The starting design is an 83-residue minibinder whose three helices rest against a bacterial Stage 0 sporulation protein A homolog.

Target: MSKKLILLVEDDKTIRKFISTALLTQDYDVKEAITGKEGISIAVSYSPDVVLLDLGLEDMDGIEVIKAIRQFSNIPIIVVSAREQDRDKVEVFDAGADDYLTKPFSIVEFISKSKSSI

Starting design: SNFMRNVIKMIASFVVLYKSGKKSIEGLLEYVEGKKRQLSEGIRELEAKEMTEKEKELVKLLEAMYEVAEKPLEFLKEQKAKQ

Backbone model:
């Protein structure tokens, strides 16, 4: 039985480590990429179920990583950035991202919204 | 369904805050502990009554988010102990 595979594109070793170990608690497999180019290569080769992408890559614009993946795949892409501008949000979604996180996810709001959807 | 995506977004929220540099280790600990409390409270409220199948699925998701939050908590406690 194959585990679900997450591609993590992140250059910070500490962040890669705790994300990978945290996701392992859910029996997810993680492939790590340190650069945008490596991320695209892994996405082609392994067809992950989700991509978690940090925009703060040094080798290329994170927007270009999204566009590159969209040339061959509709894999869900969740984008993370510690810095936020309204223009950047529009560019991220127009490029093909499925989520864009620039601030902490609200648990209380999420639960409330999920209950009302029922 | 977005079960896996929501689990990932839980851990990604910590990454956003951690990388911002705006909080001390103590502030980050309080953040993670607060999120775990919110998840526990949400689970208890849902389980306090007869649940629909969708509500049972939501509880499983909240439980997964709670479990995922243990790793950032462990990391931060280790960092604080080094101070």
């Amino acid at each position: 039985m194959s585990k679900k595979l997450i591609l993590l594109v992140e250059d910070d070793k500490t962040i890669r480590k705790f994300i990978s170990t945290a996701l392992l608690t859910q029996d997810y497999d993680v492939k790590e990429a340190i650069t945008g180019k490596e991320g695209i290569s892994i996405a082609v080769s392994y067809s992950p179920d989700v991509v978690l992408l940090d925009l703060g890559l040094e080798d290329m614009d994170g927007i270009e990583v999204i566009k590159a993946i969209r040339q061959f795949s509709n894999i869900p892409i969740i984008v993370v950035s510690a810095r936020e501008q309204d223009r950047d949000k529009v560019e991220v979604f127009d490029a093909g991202a499925d989520d864009y996180l620039t601030k902490p996810f609200s648990i209380v709001e999420f639960i409330s919204k999920s209950k009302s959807s029922i | 369904s977005n079960f896996m995506r929501n689990v990932i977004k839980m851990i990604a929220s910590f990454v956003v805050l951690y990388k911002s540099g705006k909080k001390s280790i103590e502030g980050l600990l309080e953040y993670v502990e607060g999120k775990k409390r919110q998840l526990s409270e949400g689970i208890r409220e849902l389980e306090a009554k007869e649940m629909t199948e969708k509500e049972k699925e939501l509880v499983k998701l909240l439980e997964a988010m709670y479990e995922v939050a243990e790793k950032p908590l462990e990391f931060l406690k280790e960092q604080k102990a080094k101070q």

The first helix supplies most of the interface, laying hydrophobic side chains across the target and forming salt bridges with its Glu10, Asp54 and Asp99. The second meets the target helix running from Ile107 to Lys115, while the third touches both that helix and the one bearing Phe18. All structures and effects described here are computed predictions, not measurements. Mutations are always in the binder, and the residues they contact belong to the target.

The first step is p.Thr52Lys + p.Leu58Phe + p.Leu62Phe. Thr52 grazes target Ile118, Leu58 rests on Ser114, and Leu62 lies against Phe110 and Ile111. The predicted change in binding is a large decrease. Lys52 finds no steady partner and both rings reach Phe110, but binder Gln38 loses target Ile107 and Val108. The added bulk may displace the neighbouring helix.

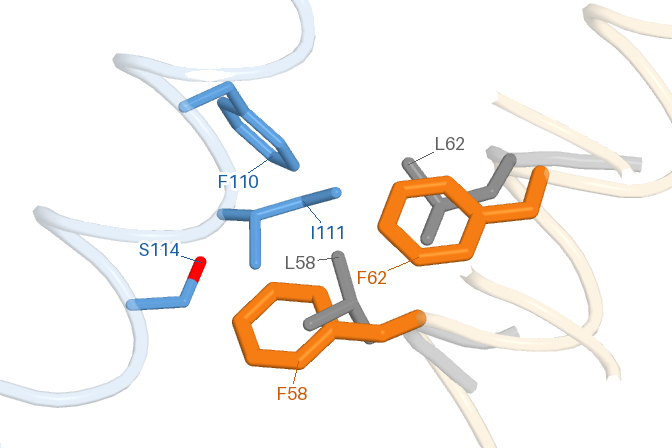
Mutations p.Leu58Phe and p.Leu62Phe beside target Phe110, Ile111 and Ser114, with old side chains gray, new ones orange and target residues blue. Dashes in these pictures mark polar contacts in a single prediction; some don't hold up in repeat predictions, and the text doesn't count them.

Next comes p.Leu17Val + p.Lys19Met + p.Glu67Leu. Leu17 touches target Pro104, Lys19 pairs with Glu10 and Asp54, and Glu67 hydrogen-bonds to Gln26. We would expect binding to be much weaker than the working design's. No reliable pose emerges, so explanations are tentative, but neither methionine nor leucine could reproduce those polar bonds.

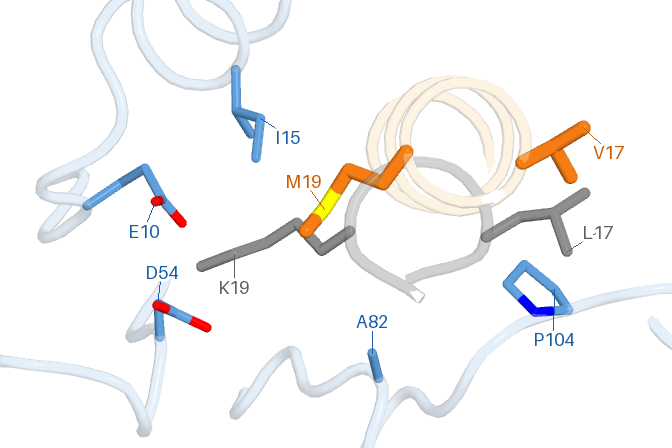
Mutations p.Leu17Val and p.Lys19Met with target Glu10, Ile15, Asp54 and Pro104.

In p.Lys9Arg, the original lysine lies along target Ile78, Leu101 and Phe105 and forms a salt bridge with Asp99. Compared with the working design, the mutation is predicted to reduce affinity sharply. Arginine keeps the bridge and Leu101 but gives up Ile78 and Phe105, and binder Arg5 also loses packing. Charge is apparently not enough: the broad guanidinium group may fit poorly where a slender lysine fits well.

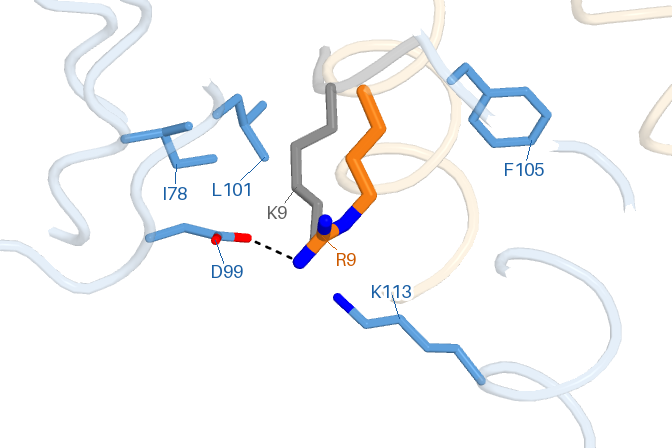
Mutation p.Lys9Arg with target Ile78, Asp99, Leu101 and Phe105.

The step p.Met10Tyr replaces a methionine resting on target Ile107. It is classed as affinity-reducing in the prediction. Tyrosine adds Phe105, yet binder Met4, Arg5 and Lys9 each lose a contact. Accommodating this particular side chain may shift the first helix.

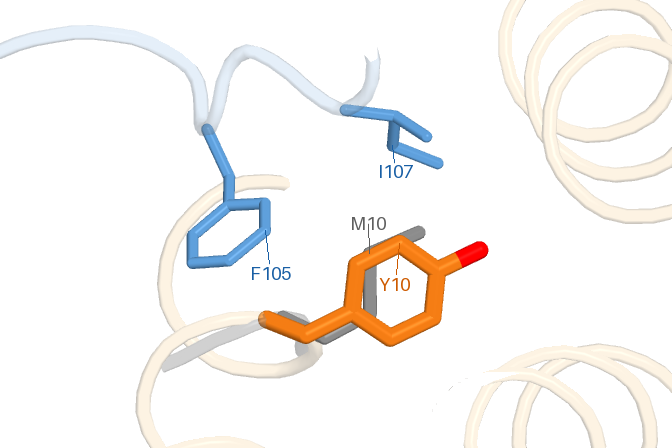
Mutation p.Met10Tyr with target Phe105 and Ile107.

With p.Lys71Val, the residue changed lies against target Thr21, Ala22 and Thr25. By the model's reckoning, the variant is a stronger binder and becomes the working design. Valine keeps Thr21 and Ala22 and trades Thr25 for Phe18, which binder Pro72 releases. Nonpolar packing against that ring plausibly helps in this setting.

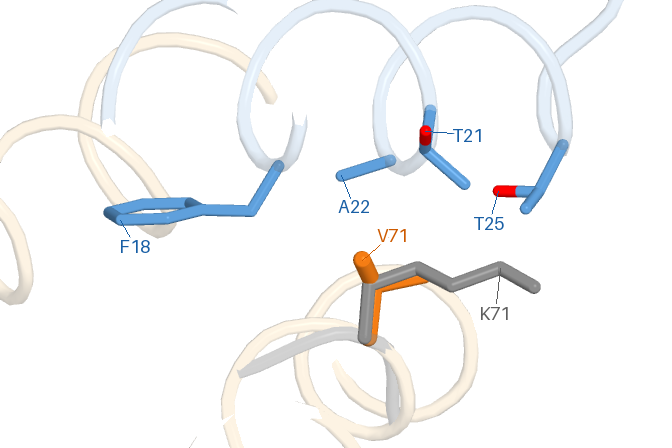
Mutation p.Lys71Val with target Phe18, Thr21, Ala22 and Thr25.

In p.Tyr31Phe + p.Leu61Gln + p.Val71Leu, the old residues touch, respectively, target Pro104, Phe110, and the patch of Phe18, Thr21 and Ala22. The prediction is a worse binder. Phe31 and Leu71 retain those partners, whereas polar Gln61 scarcely reaches Phe110. That lost hydrophobic contact is a plausible cause, though it is not tested alone.

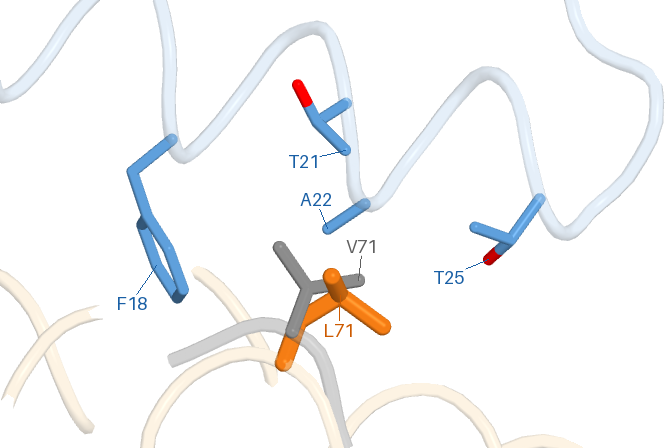
Mutation p.Val71Leu with target Phe18, Thr21, Ala22 and Thr25.

The step p.Phe3Trp + p.Ser20Trp + p.Leu62Gly alters two residues that only brush target Tyr28 and Ala82, and the leucine against Phe110 and Ile111. Computed binding shows a large decrease. Trp3 stays peripheral, while Trp20 hydrogen-bonds to the Ala82 backbone and meets Pro104. Glycine, however, removes nearly all the packing at position 62 and may loosen the helix.

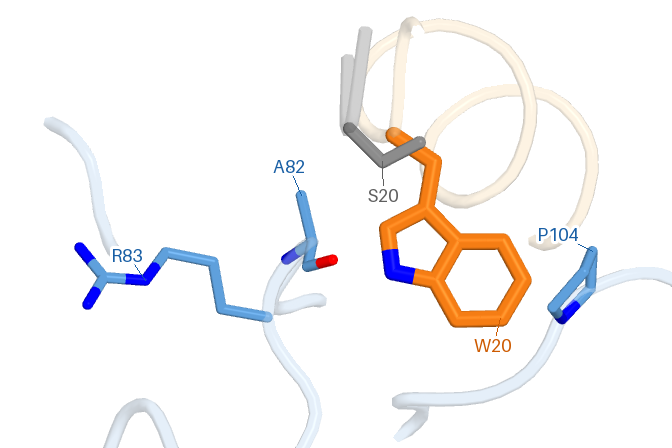
Mutation p.Ser20Trp with target Ala82, Arg83 and Pro104.

In p.Gly42Val + p.Leu62Thr + p.Ala64Ile, the same leucine changes, along with small residues skimming target Ile111 and Gln26. Binding is expected to be far weaker than the working design's. Val42 and Ile64 settle onto those partners, but Thr62 loses Phe110 and hardly reaches Ile111. The added contacts apparently cannot compensate.

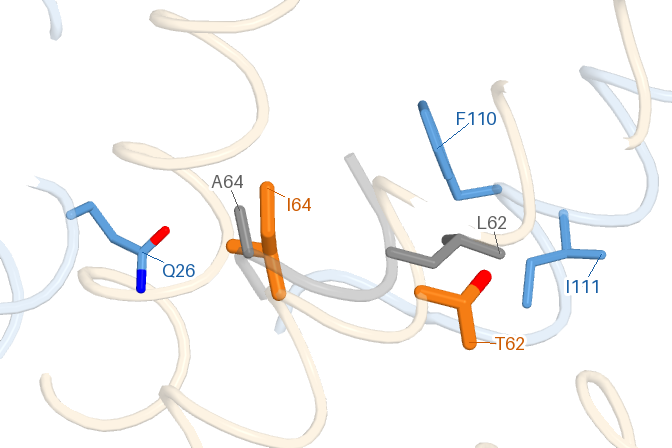
Mutations p.Leu62Thr and p.Ala64Ile with target Gln26, Phe110 and Ile111.

Next is p.Phe14Ile + p.Glu67Pro + p.Phe75Arg. Both phenylalanines contact target Phe18, Phe75 also touches Thr14, and Glu67 bonds to Gln26. The combination is predicted to reduce affinity greatly, and the complex cannot be placed with confidence. Losing two aromatic partners of Phe18 and putting proline into a helix are both possible causes.

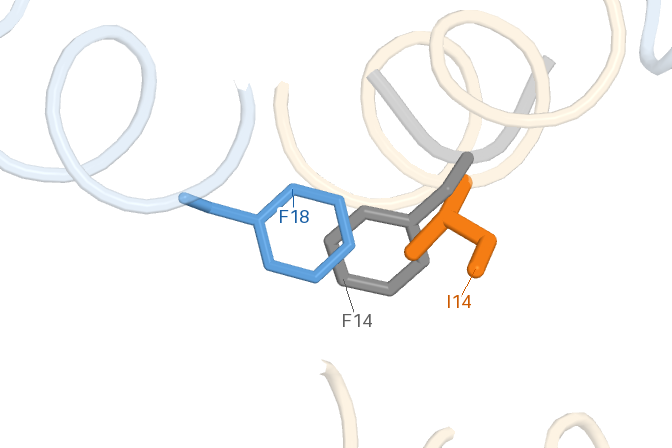
Mutation p.Phe14Ile with target Phe18.

The step p.Met4Ile + p.Ile8Ala + p.Val16Ala acts on the first helix. Met4 spans target Lys4, Ile6, Tyr28, Asp49 and Val50; Ile8 meets Ile6, Val50, Leu52 and Ile78; Val16 covers Leu101 through Lys103. The predicted effect is strongly affinity-reducing. Ile4 loses Lys4 and Asp49, Ala8 keeps only Leu52, and Ala16 merely grazes Val80. The shorter side chains probably leave hydrophobic space unfilled.

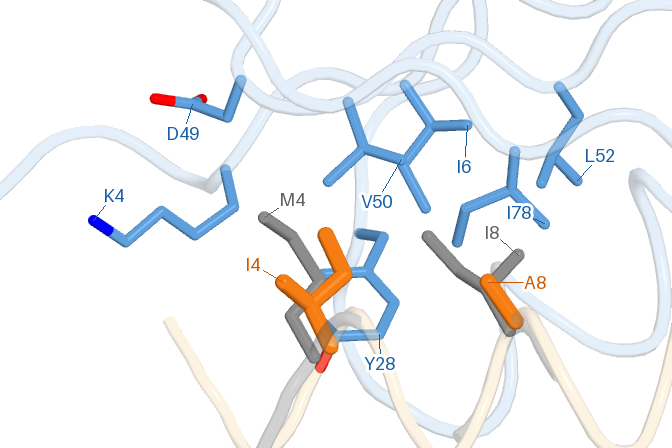
Mutations p.Met4Ile and p.Ile8Ala with target Ile6, Tyr28, Val50, Leu52 and Ile78.

In p.Gln38Pro, the original glutamine lies against target Ile107 and Val108. The model rates the variant a much weaker binder than the working design. Proline only brushes Ile107, and binder Tyr31 loses target Pro104. Lacking a backbone hydrogen-bond donor, proline probably distorts the second helix as well as shortening the side chain.

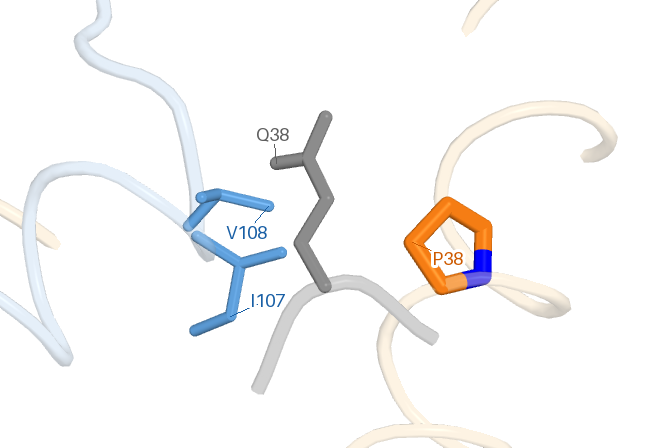
Mutation p.Gln38Pro with target Ile107 and Val108.

For p.Val7Ser + p.Ala64Asn + p.Met65Trp, the first two residues sit lightly near target Gln26, and Met65 contacts Phe105 and Phe110. The result is a worse binder, as modelled. Ser7 and Trp65 both hydrogen-bond to Gln26, Asn64 remains marginal, and Trp65 keeps both phenylalanines. Binder Met4 and Met10 lose contacts, however, so the new bonds may come at the expense of fit.

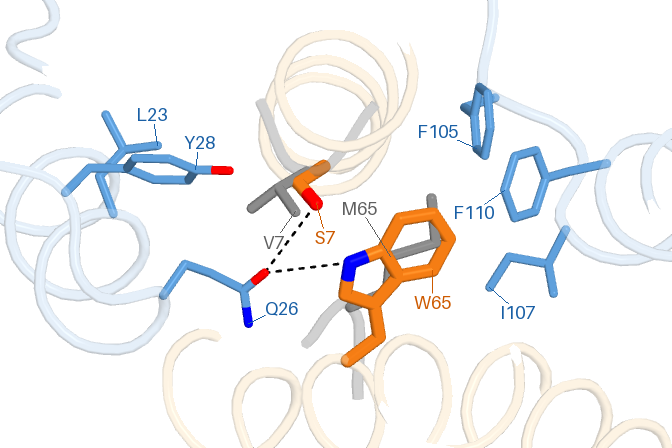
Mutations p.Val7Ser and p.Met65Trp with target Gln26, Phe105 and Phe110.

In p.Tyr18Phe + p.Leu61Tyr + p.Leu62Tyr, binder Tyr18 touches target Ile15, both leucines meet Phe110, and Leu62 also meets Ile111. Predicted binding falls steeply. The replacements keep these partners, but binder Lys35 loses a hydrogen bond to the target Phe105 backbone and Leu46 leaves Lys115. Larger rings may again be crowding the second helix.

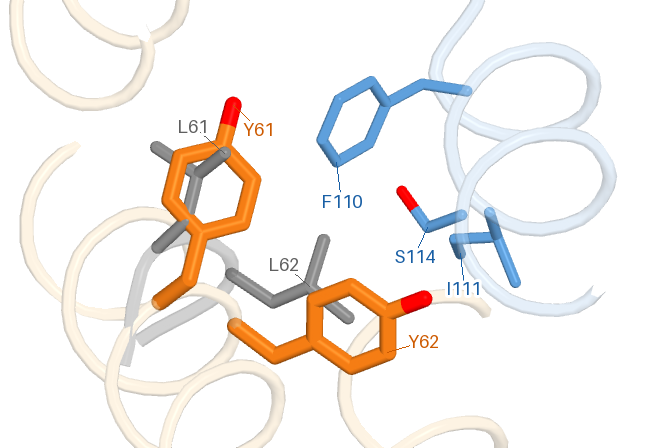
Mutations p.Leu61Tyr and p.Leu62Tyr with target Phe110, Ile111 and Ser114.

The step p.Phe3Leu + p.Val16Ala + p.Leu58Ile changes residues that skim target Tyr28, cover Leu101 through Lys103, and rest on Ser114, respectively. We would expect weaker binding than the working design's. Leu3 remains peripheral and Ile58 adds Lys115, but Ala16 retains only a faint touch on Leu101. As before, alanine seems too small here.

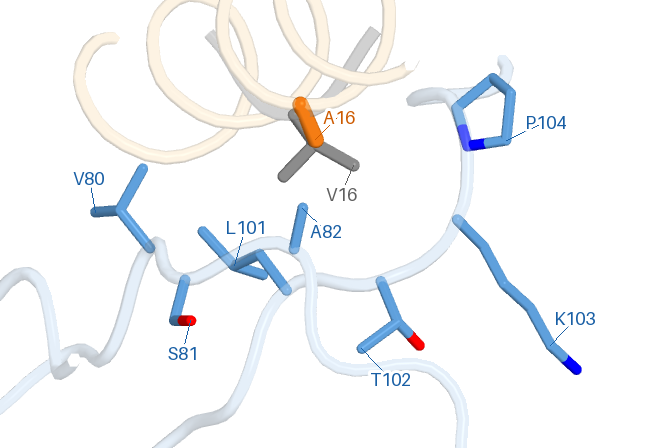
Mutation p.Val16Ala with target Leu101, Thr102 and Lys103.

In p.Glu47Lys + p.Glu63Lys + p.Pro72Ile, none of the old residues has a steady target contact. Together the mutations are predicted to enhance affinity, and all are carried forward. Ile72 lies against target Phe18, while neither lysine engages the target. Added packing and the removal of a helical proline could explain the gain, although the charge reversals may contribute.

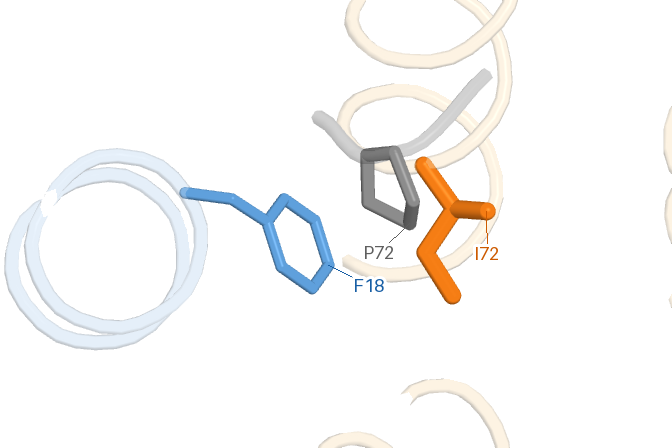
Mutation p.Pro72Ile with target Phe18.

Next comes p.Lys35Ile + p.Glu45Gly + p.Val71Ala. Lys35 touches target Ile107, Glu45 forms a salt bridge with Lys115, and Val71 now rests on Ala22 and Thr25. The prediction marks this set as affinity-reducing. Ile35 keeps its partner, but Gly45 abandons the bridge and Ala71 loses Thr25. Either loss could matter.

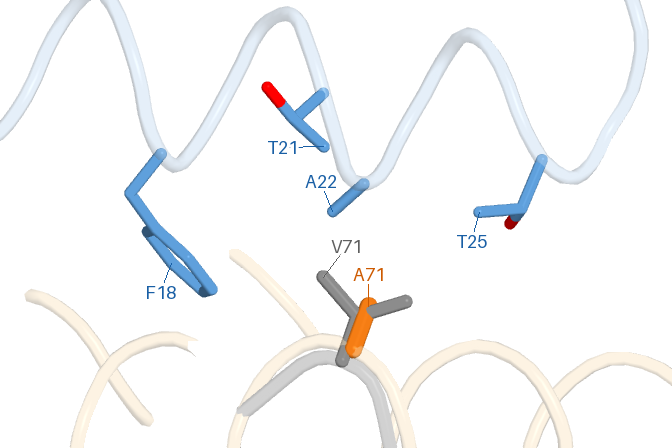
Mutation p.Val71Ala with target Phe18, Thr21, Ala22 and Thr25.

In p.Met10Phe + p.Lys35Glu + p.Val71Arg, Met10 by now only grazes target Phe105, Lys35 touches Ile107, and Val71 meets Ala22 and Thr25. By the model's reckoning, this is a stronger binder than the working design, which it replaces. Phe10 and Glu35 contact Ile107, and Arg71 keeps Thr25 alone. Restored packing at position 10 may help, but tyrosine also reached Ile107 with the opposite result, so the contacts leave the gain largely unexplained.

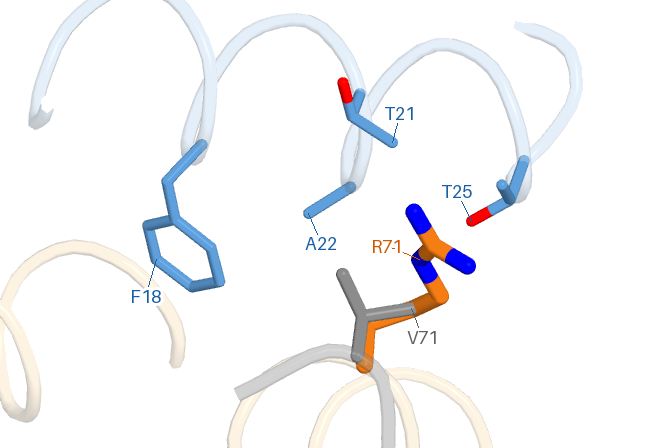
Mutation p.Val71Arg with target Phe18, Thr21, Ala22 and Thr25.

This design is the best overall, with a confidently modelled interface and much stronger predicted binding than the start. It carries p.Met10Phe + p.Lys35Glu + p.Glu47Lys + p.Glu63Lys + p.Lys71Arg + p.Pro72Ile.

Final design: SNFMRNVIKFIASFVVLYKSGKKSIEGLLEYVEGEKRQLSEGIRELKAKEMTEKEKELVKLLKAMYEVAERILEFLKEQKAKQ

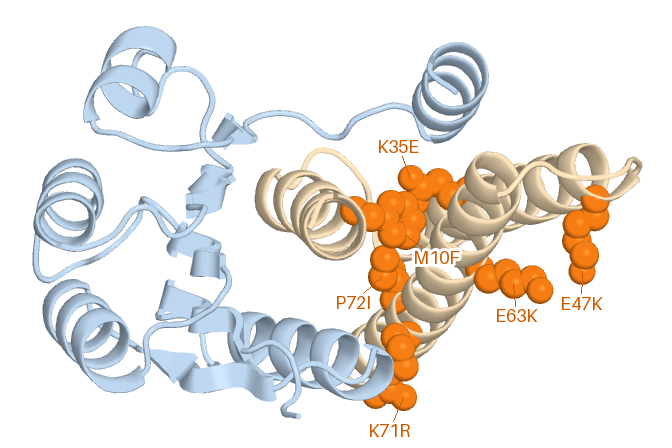
The final complex, with the target pale blue, the binder pale orange and side chains differing from the start as orange spheres.

For this target, the predictions favor a first helix that fills the hydrophobic surface with binder Met4, Ile8 and Val16, and a lysine at position 9 that combines packing with a bridge to target Asp99. They favor retaining binder Lys19, Glu45 and Glu67 opposite target Glu10 and Asp54, Lys115, and Gln26, respectively, although none is tested alone. Target Phe18 appears to suit nonpolar partners such as binder Phe14, Ile72 and Phe75, and target Ile107 is met by binder Phe10, Glu35 and Gln38. Binder position 71 is more permissive, with valine and arginine each appearing in an improved design.

Against target Phe110 and Ile111, the predictions favor leucines at binder positions 61 and 62, since every combination making them larger, smaller or polar fares worse. They disfavor arginine at position 9, tyrosine at 10, trimming well-packed side chains to alanine, and introducing proline or glycine into contacting helices.